A small binder at a helix and strand of a bacterial translation initiation inhibitor

The target was a translation initiation inhibitor from Pseudomonadota, or possibly one domain of it: MMNNQAIFPADRHALYEQHGYSAAIRSGDLLFVSGQVGSRADGSAEPDFTAQVRLAFDNLKATLSAAGCGLEDLVDVTTFHTDPEKQFASVMEVKSEVFPSAPYPNWTAVGVNWLAGFDFEIKVIARVPSKVQ

The starting design was a minibinder of 69 residues: SRRARDLTRRARNFAAAVARALGYDRPEEQRLEVEREDDIVTVVLAFRVGDQSRVLIIDDRGGFVNHVN

The target site had a helical part, including P84, E85, F88, A89, M92 and K95, and a strand running from N106 to G111, with Y104 in a nearby loop. All structures and effects described here were predicted by computation, and none was checked by experiment. Each candidate was made from the parent sequence, meaning the best design so far, and compared with it. The starting design had no reliable placement on the target.

The first candidate carried E35→F in the binder's first strand, where the glutamate had no assignable contacts. Binding with this change was predicted to hold. Exchanging an acid for an aromatic ring left the placement just as uncertain, and the change was not kept.

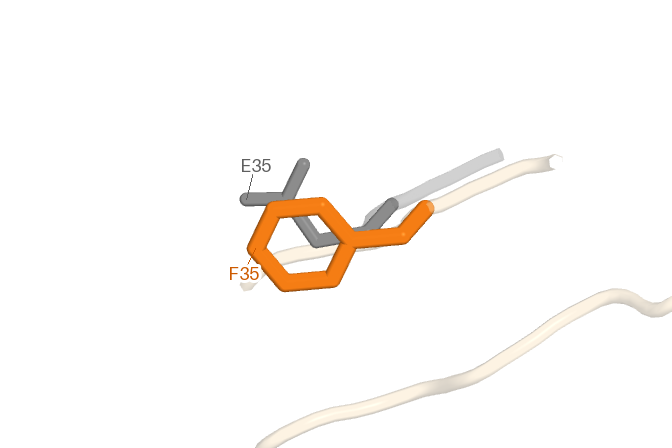
E35→F, with the old side chain gray and the new one orange; target residues are blue in close-ups, but none is near enough to be drawn here. Throughout, dashed lines are the polar contacts of just the one model drawn; the text follows the consensus of the predictions, so the two can differ.

N66→A shortened a polar side chain in the binder's fourth strand, likewise without known contacts. Predicted binding after the change was stronger. The binder now took up a defined position, with the backbone of A66 hydrogen-bonded to that of target A109. Since that bond needs no side chain, the small methyl group probably helped by letting the two strands approach. This candidate became the parent sequence.

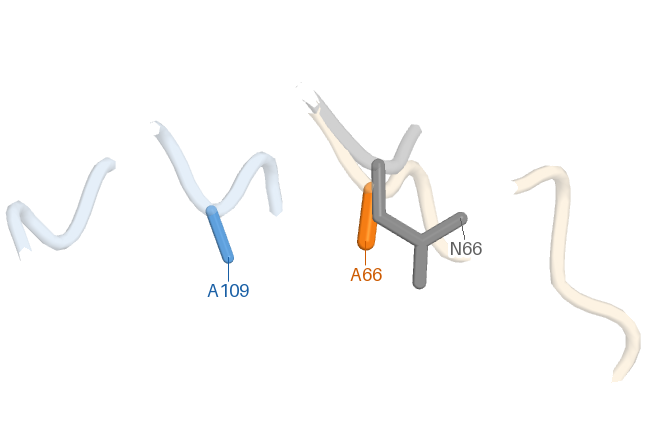
N66→A beside target A109.

R10→F replaced an arginine in the binder's first helix that formed a salt bridge with target E85. Taken alone, this variant was expected to bind far less tightly than the parent sequence. It could no longer be placed reliably. Phenylalanine offers nothing to a carboxylate's charge, so the lost ion pair was the likely cause, and R10 stayed.

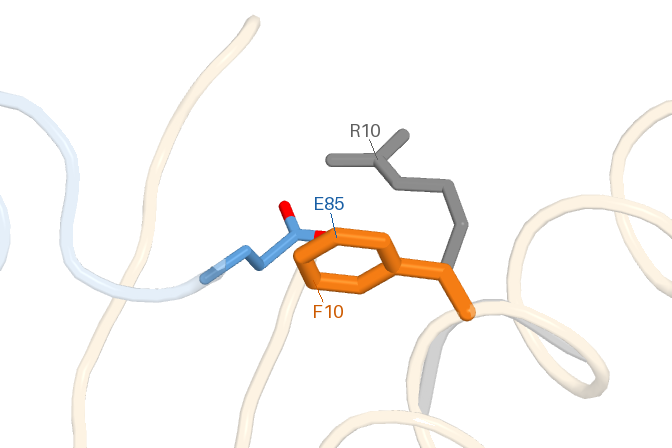
R10→F near target E85, with the variant laid onto the earlier design's pose.

F64→K altered the binder's fourth strand, where the ring lay against target P84, E85 and G111 and the backbone hydrogen-bonded to G111. Following the change, the modelled complex was less stable, and its arrangement became uncertain. Lysine might have paired with E85, but a flexible, charged chain apparently could not stand in for a broad ring. F64 was retained.

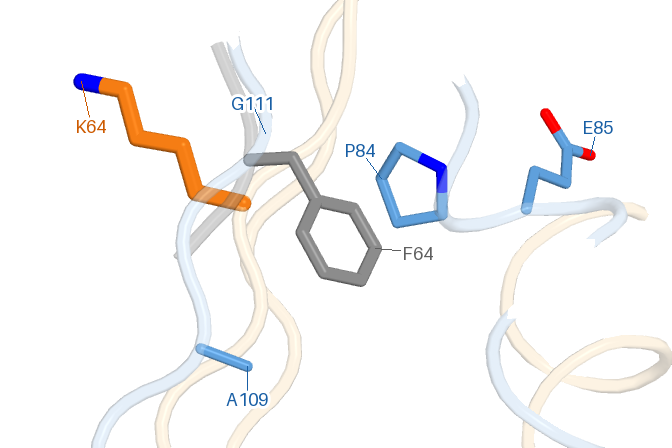
F64→K with target P84, E85, A109 and G111.

I58→V removed a methyl group from a residue in the binder's third strand that only grazed target E85. The variant was predicted to bind the target worse, and it had no dependable placement. So light a contact did not explain the loss, although the isoleucine may have supported the binder's own fold. The change was dropped.

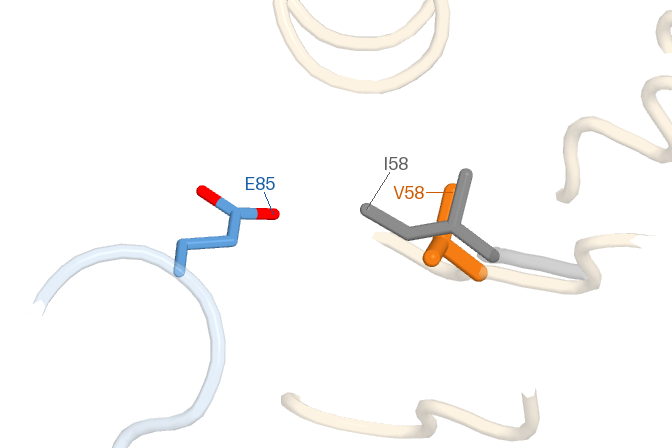
I58→V near target E85.

V68→I lengthened a residue of the binder's fourth strand that rested on target W107 and shared a backbone hydrogen bond with it. Against the parent sequence, predicted binding was roughly equivalent. Isoleucine preserved both interactions and also reached target M92, but the added contact brought no clear benefit, and the parent sequence stood.

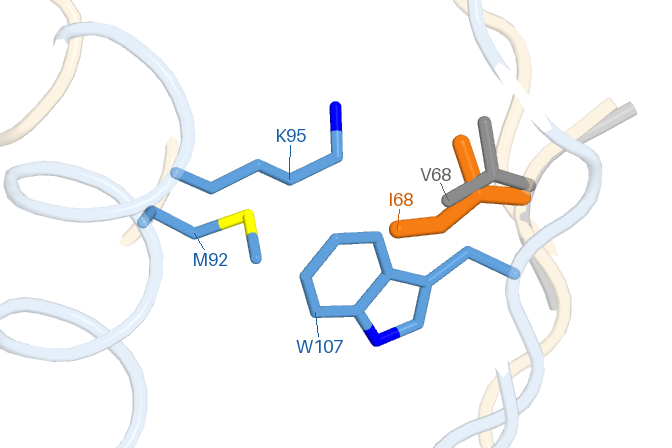
V68→I with target M92, K95 and W107.

The next candidate combined F14→V with V68→I. In the binder's first helix F14 lay against target F88, while V68 met W107 as before. Binding with the pair was predicted to improve greatly. V14 touched target E85 and F88, and I68 touched F88, M92 and W107 while keeping its backbone bond. Elsewhere, binder V18 reached target A89, R54 reached M92, and F64 gained F88 while giving up its packing against G111.

Because V68→I had done little alone, the gain seemed to require F14→V, though whether that change would suffice by itself was not tested. Removing a bulky ring plausibly let several binder side chains close around target F88. Both changes entered the parent sequence.

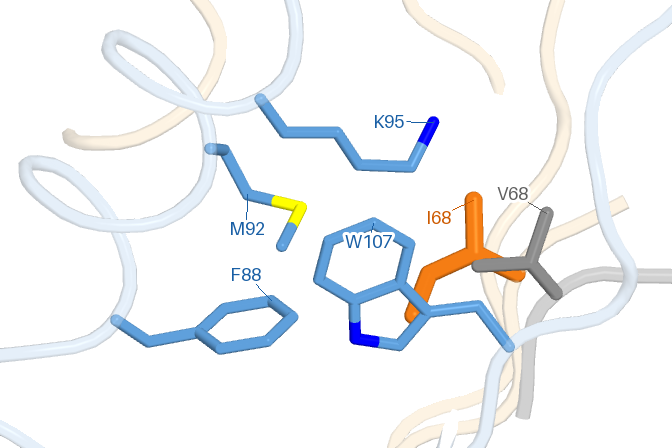
V68→I, one of this candidate's two changes, with target F88, M92, K95 and W107.

I40→T put a polar side chain into the binder's second strand, at a position with no persistent target contact. Computed binding after the change was about the same. Threonine did not engage the target either, which probably accounted for the indifference, and it was not adopted.

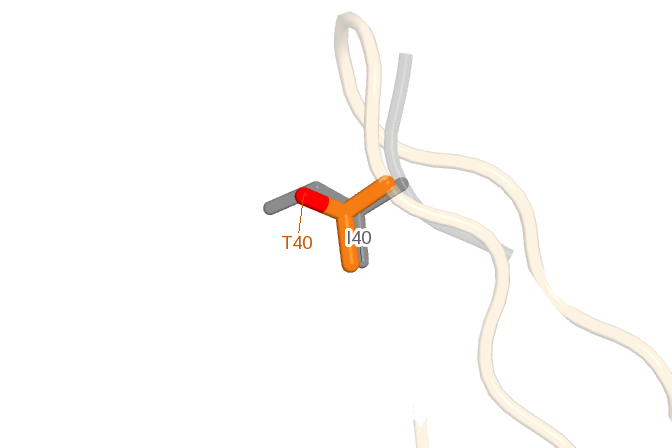
I40→T, with no target residue near enough to be drawn.

A21→G and F64→L were tried together. A21, in the binder's first helix, touched target A89, while F64 covered P84, E85 and F88 and bonded through its backbone to G111. This variant was expected to bind far less tightly than the parent sequence, and no trustworthy arrangement emerged. Glycine removes a methyl contact and tends to loosen helices, and leucine lacks the flat face of a ring. Either could have contributed, and both were discarded.

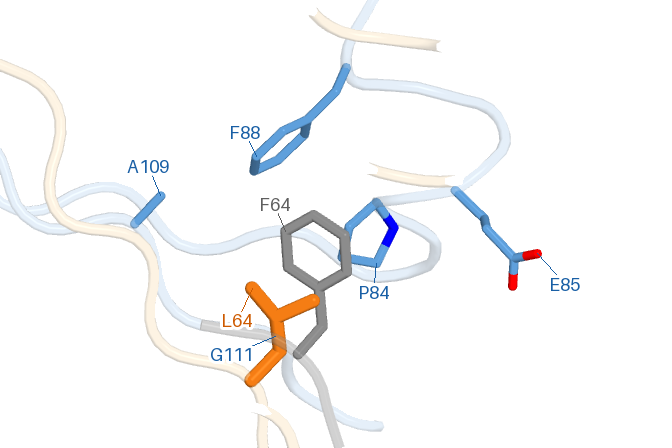
F64→L, one of this candidate's two changes, with target P84, E85, F88, A109 and G111.

F64→L was then paired with V65→I. Binder F64 had the same contacts, and its neighbor V65 brushed target T108, A109 and V110. Following these changes, the modelled complex was far less stable and again lacked a settled placement. Suspicion fell on F64→L, which both double variants shared, although neither isolated it. The parent sequence was unchanged.

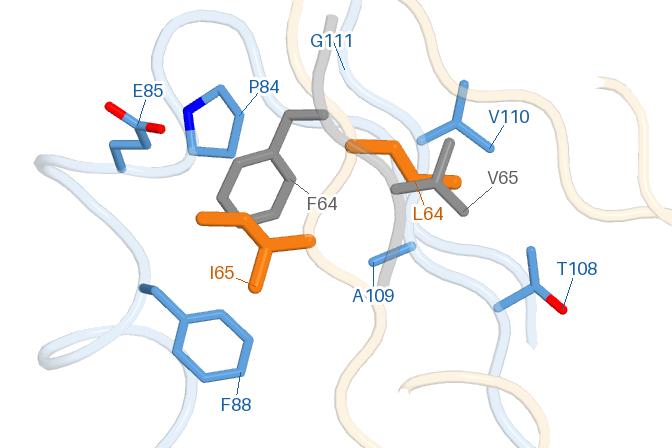
F64→L and V65→I with target P84, E85, F88 and T108 through G111.

R54→F replaced an arginine in the binder's third strand that lay against target M92. The variant was predicted to bind the target better. F54 touched both F88 and M92, and binder L22 also reached M92, while V14 lost contact with F88. A nonpolar side chain probably suited this greasy patch better than one ending in a charge. This candidate became the parent sequence.

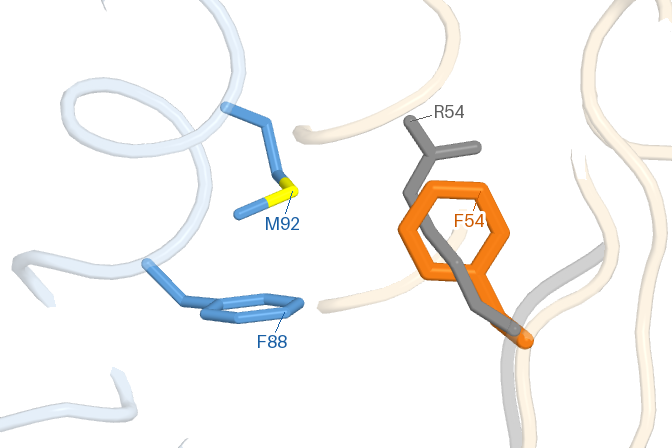
R54→F with target F88 and M92.

L22→F enlarged the residue in the binder's first helix that had just come to touch target M92. Relative to the parent sequence, computed binding was about equivalent. The ring kept M92 and added S96, and binder I68 reached target K95, but V18 and A21 both lost A89. The gains and losses may have cancelled, and L22 stayed.

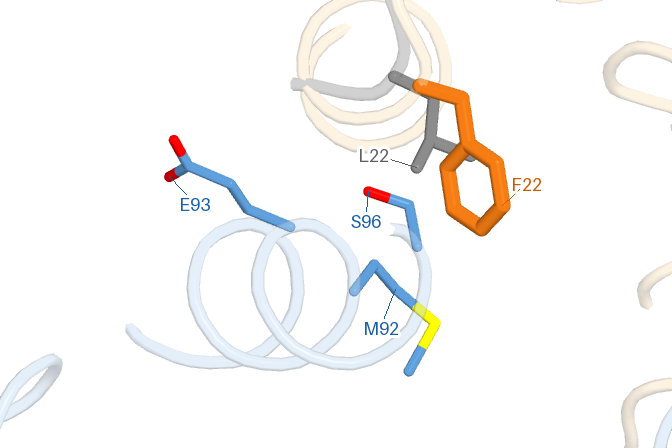
L22→F with target M92, E93 and S96.

A66→L enlarged the binder alanine that now touched target F88 as well as bonding to the backbone of A109. Binding with this change was predicted to worsen. Leucine kept both interactions, and I68 gained target K95. In the binder's helix, however, R10 no longer packed against E85, and V18 lost F88 and A89. The extra bulk seemed to push that helix off the target, so the change was rejected.

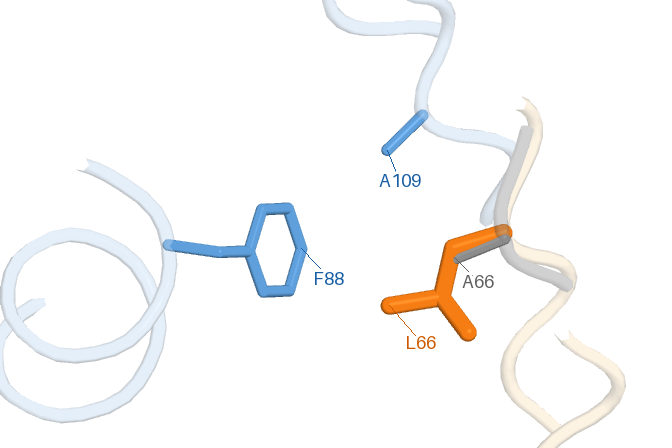
A66→L with target F88 and A109.

V65→I and A66→L were next made together, at the binder valine that skimmed target T108 and A109 and the alanine that met F88 and A109. Predicted binding after the pair was weaker. I65 made the same faint contacts as valine, and the gains and losses elsewhere repeated those of A66→L alone. The leucine was therefore the likely cause, with no evident rescue from isoleucine. Neither was kept.

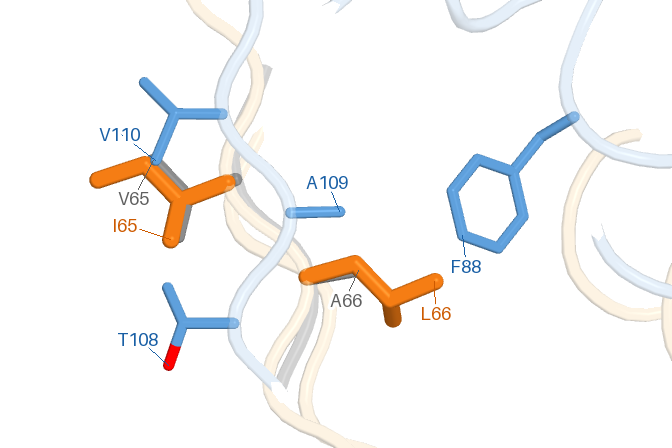
A66→L and V65→I with target F88, T108, A109 and V110.

A66→D placed an acid at the same binder position, against target F88 and opposite A109. Taken alone, this variant was expected to bind less tightly than the parent sequence. Its contact with F88 and its backbone bond survived, but R10 lost its packing against E85, V18 lost A89, and F54 lost F88. Burying a charge may have been costly. Since asparagine and leucine had also fared worse than alanine, limited room was the simplest common explanation, and A66 remained.

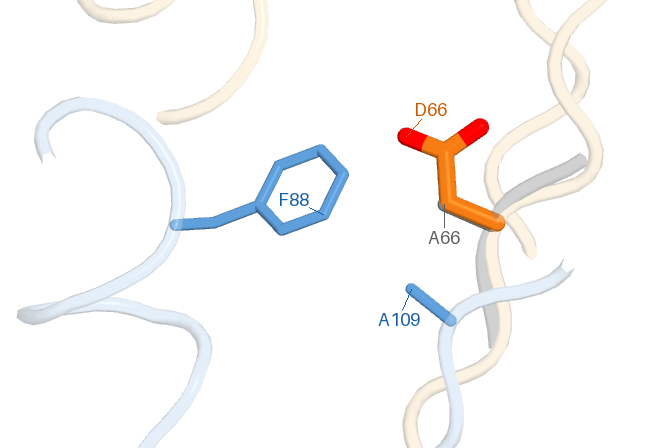
A66→D with target F88 and A109.

F64→I substituted a branched aliphatic side chain for the binder ring that spanned target P84, E85 and F88. Following the change, the modelled complex was far less stable. Isoleucine still touched P84 and E85 and kept the backbone bond to G111, but it missed F88, and binder V18 lost A89. Together with the lysine and leucine variants, this suggested that the position needed the reach and shape of the ring as well as its nonpolar character. F64 was retained.

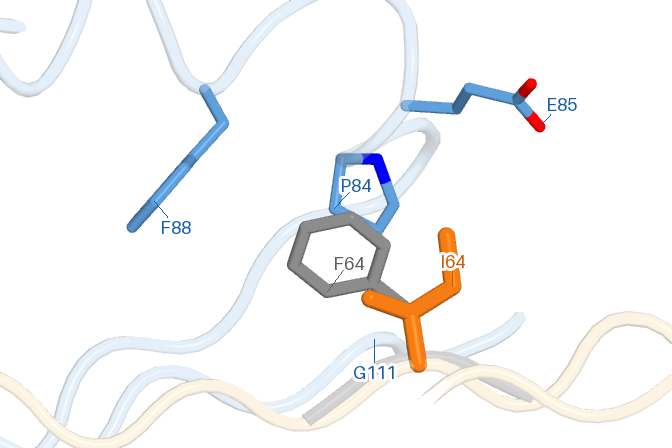
F64→I with target P84, E85, F88 and G111.

A46→P changed a residue in the binder's second strand that made no lasting contact with the target. The variant was predicted to bind the target about as well. Proline also stayed clear of the interface. It often disrupts strands, but no penalty was apparent here, nor any gain, and the parent sequence stood.

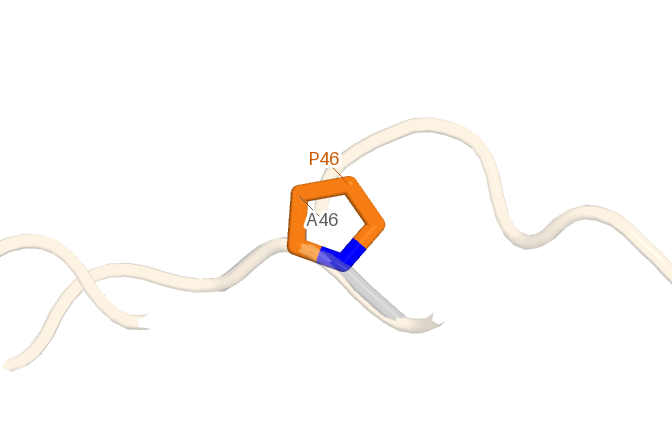
A46→P, with no target residue near enough to be drawn.

F54→I exchanged the binder ring lying on target F88 and M92 for a smaller nonpolar group. Set against the parent sequence, predicted binding was roughly equivalent. Isoleucine held M92 and let go of F88. The earlier advantage over arginine thus probably came from nonpolar cover of M92 more than from aromatic contact with F88. F54 was kept.

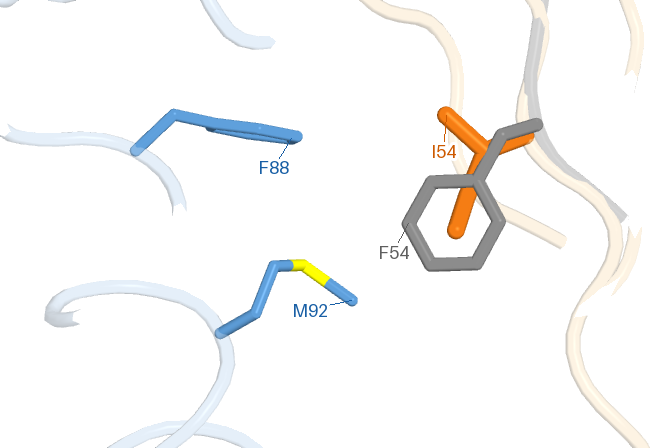
F54→I with target F88 and M92.

V65→L lengthened the binder residue that lightly touched target T108 and A109. Binding with this change was predicted to hold. Leucine brushed those residues and V110, while binder R10 lost its packing against E85. The side chain at 65 appeared too peripheral to matter much, and the change was not adopted.

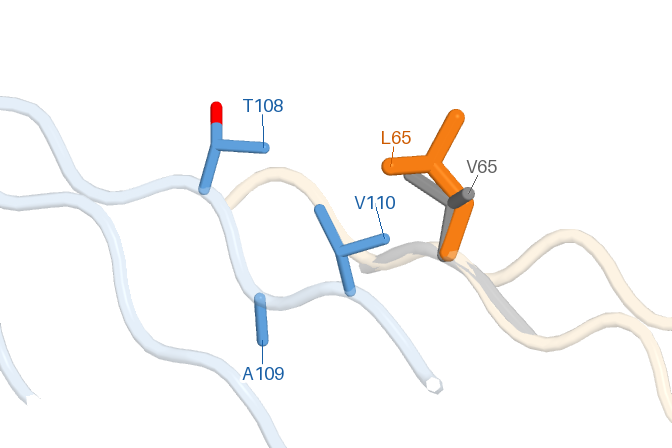
V65→L with target T108, A109 and V110.

The best design overall was the parent sequence carrying F14→V, R54→F, N66→A and V68→I. It had a confidently modelled interface and was predicted to bind far better than the starting design. Its sequence was: SRRARDLTRRARNVAAAVARALGYDRPEEQRLEVEREDDIVTVVLAFRVGDQSFVLIIDDRGGFVAHIN

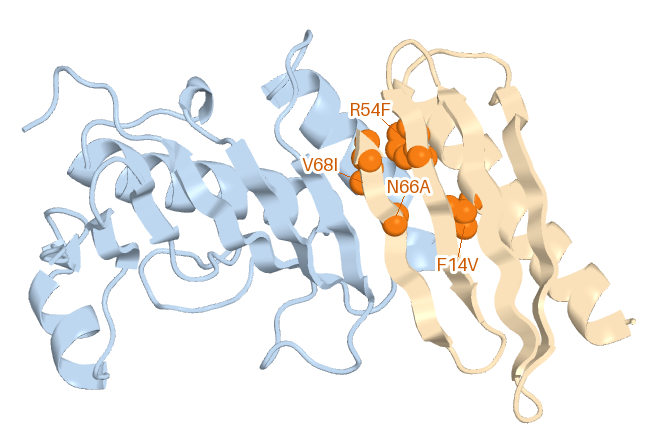
The whole final complex, with the target pale blue, the binder pale orange and the side chains that differ from the start shown as orange spheres.

The predictions favored a binder that paired a strand with the target's strand and covered the neighboring helix with closely fitted nonpolar side chains. Binder F64, A66 and I68 made backbone hydrogen bonds to target G111, A109 and W107, and all of their side chains met target F88. Position 64 was best served by phenylalanine and position 66 by alanine. Position 54 favored a nonpolar group against M92, either phenylalanine or isoleucine, and valine at 14 was favored in combination with isoleucine at 68. Binder V18, A21 and L22 completed the cover of target F88, A89 and M92.

Around this patch, the predictions favored keeping binder R10 for its salt bridge with target E85. Binder D51, Q52 and H67 hydrogen-bonded to target Y104, K95 and T108 respectively, although their importance was never probed. Little was gained by the changes at 22 and 65, or at 35, 40 and 46 away from the interface. The changes to avoid, as modelled, were giving up the ring at 64, adding bulk or charge at 66, losing the positive charge at 10, and shortening I58.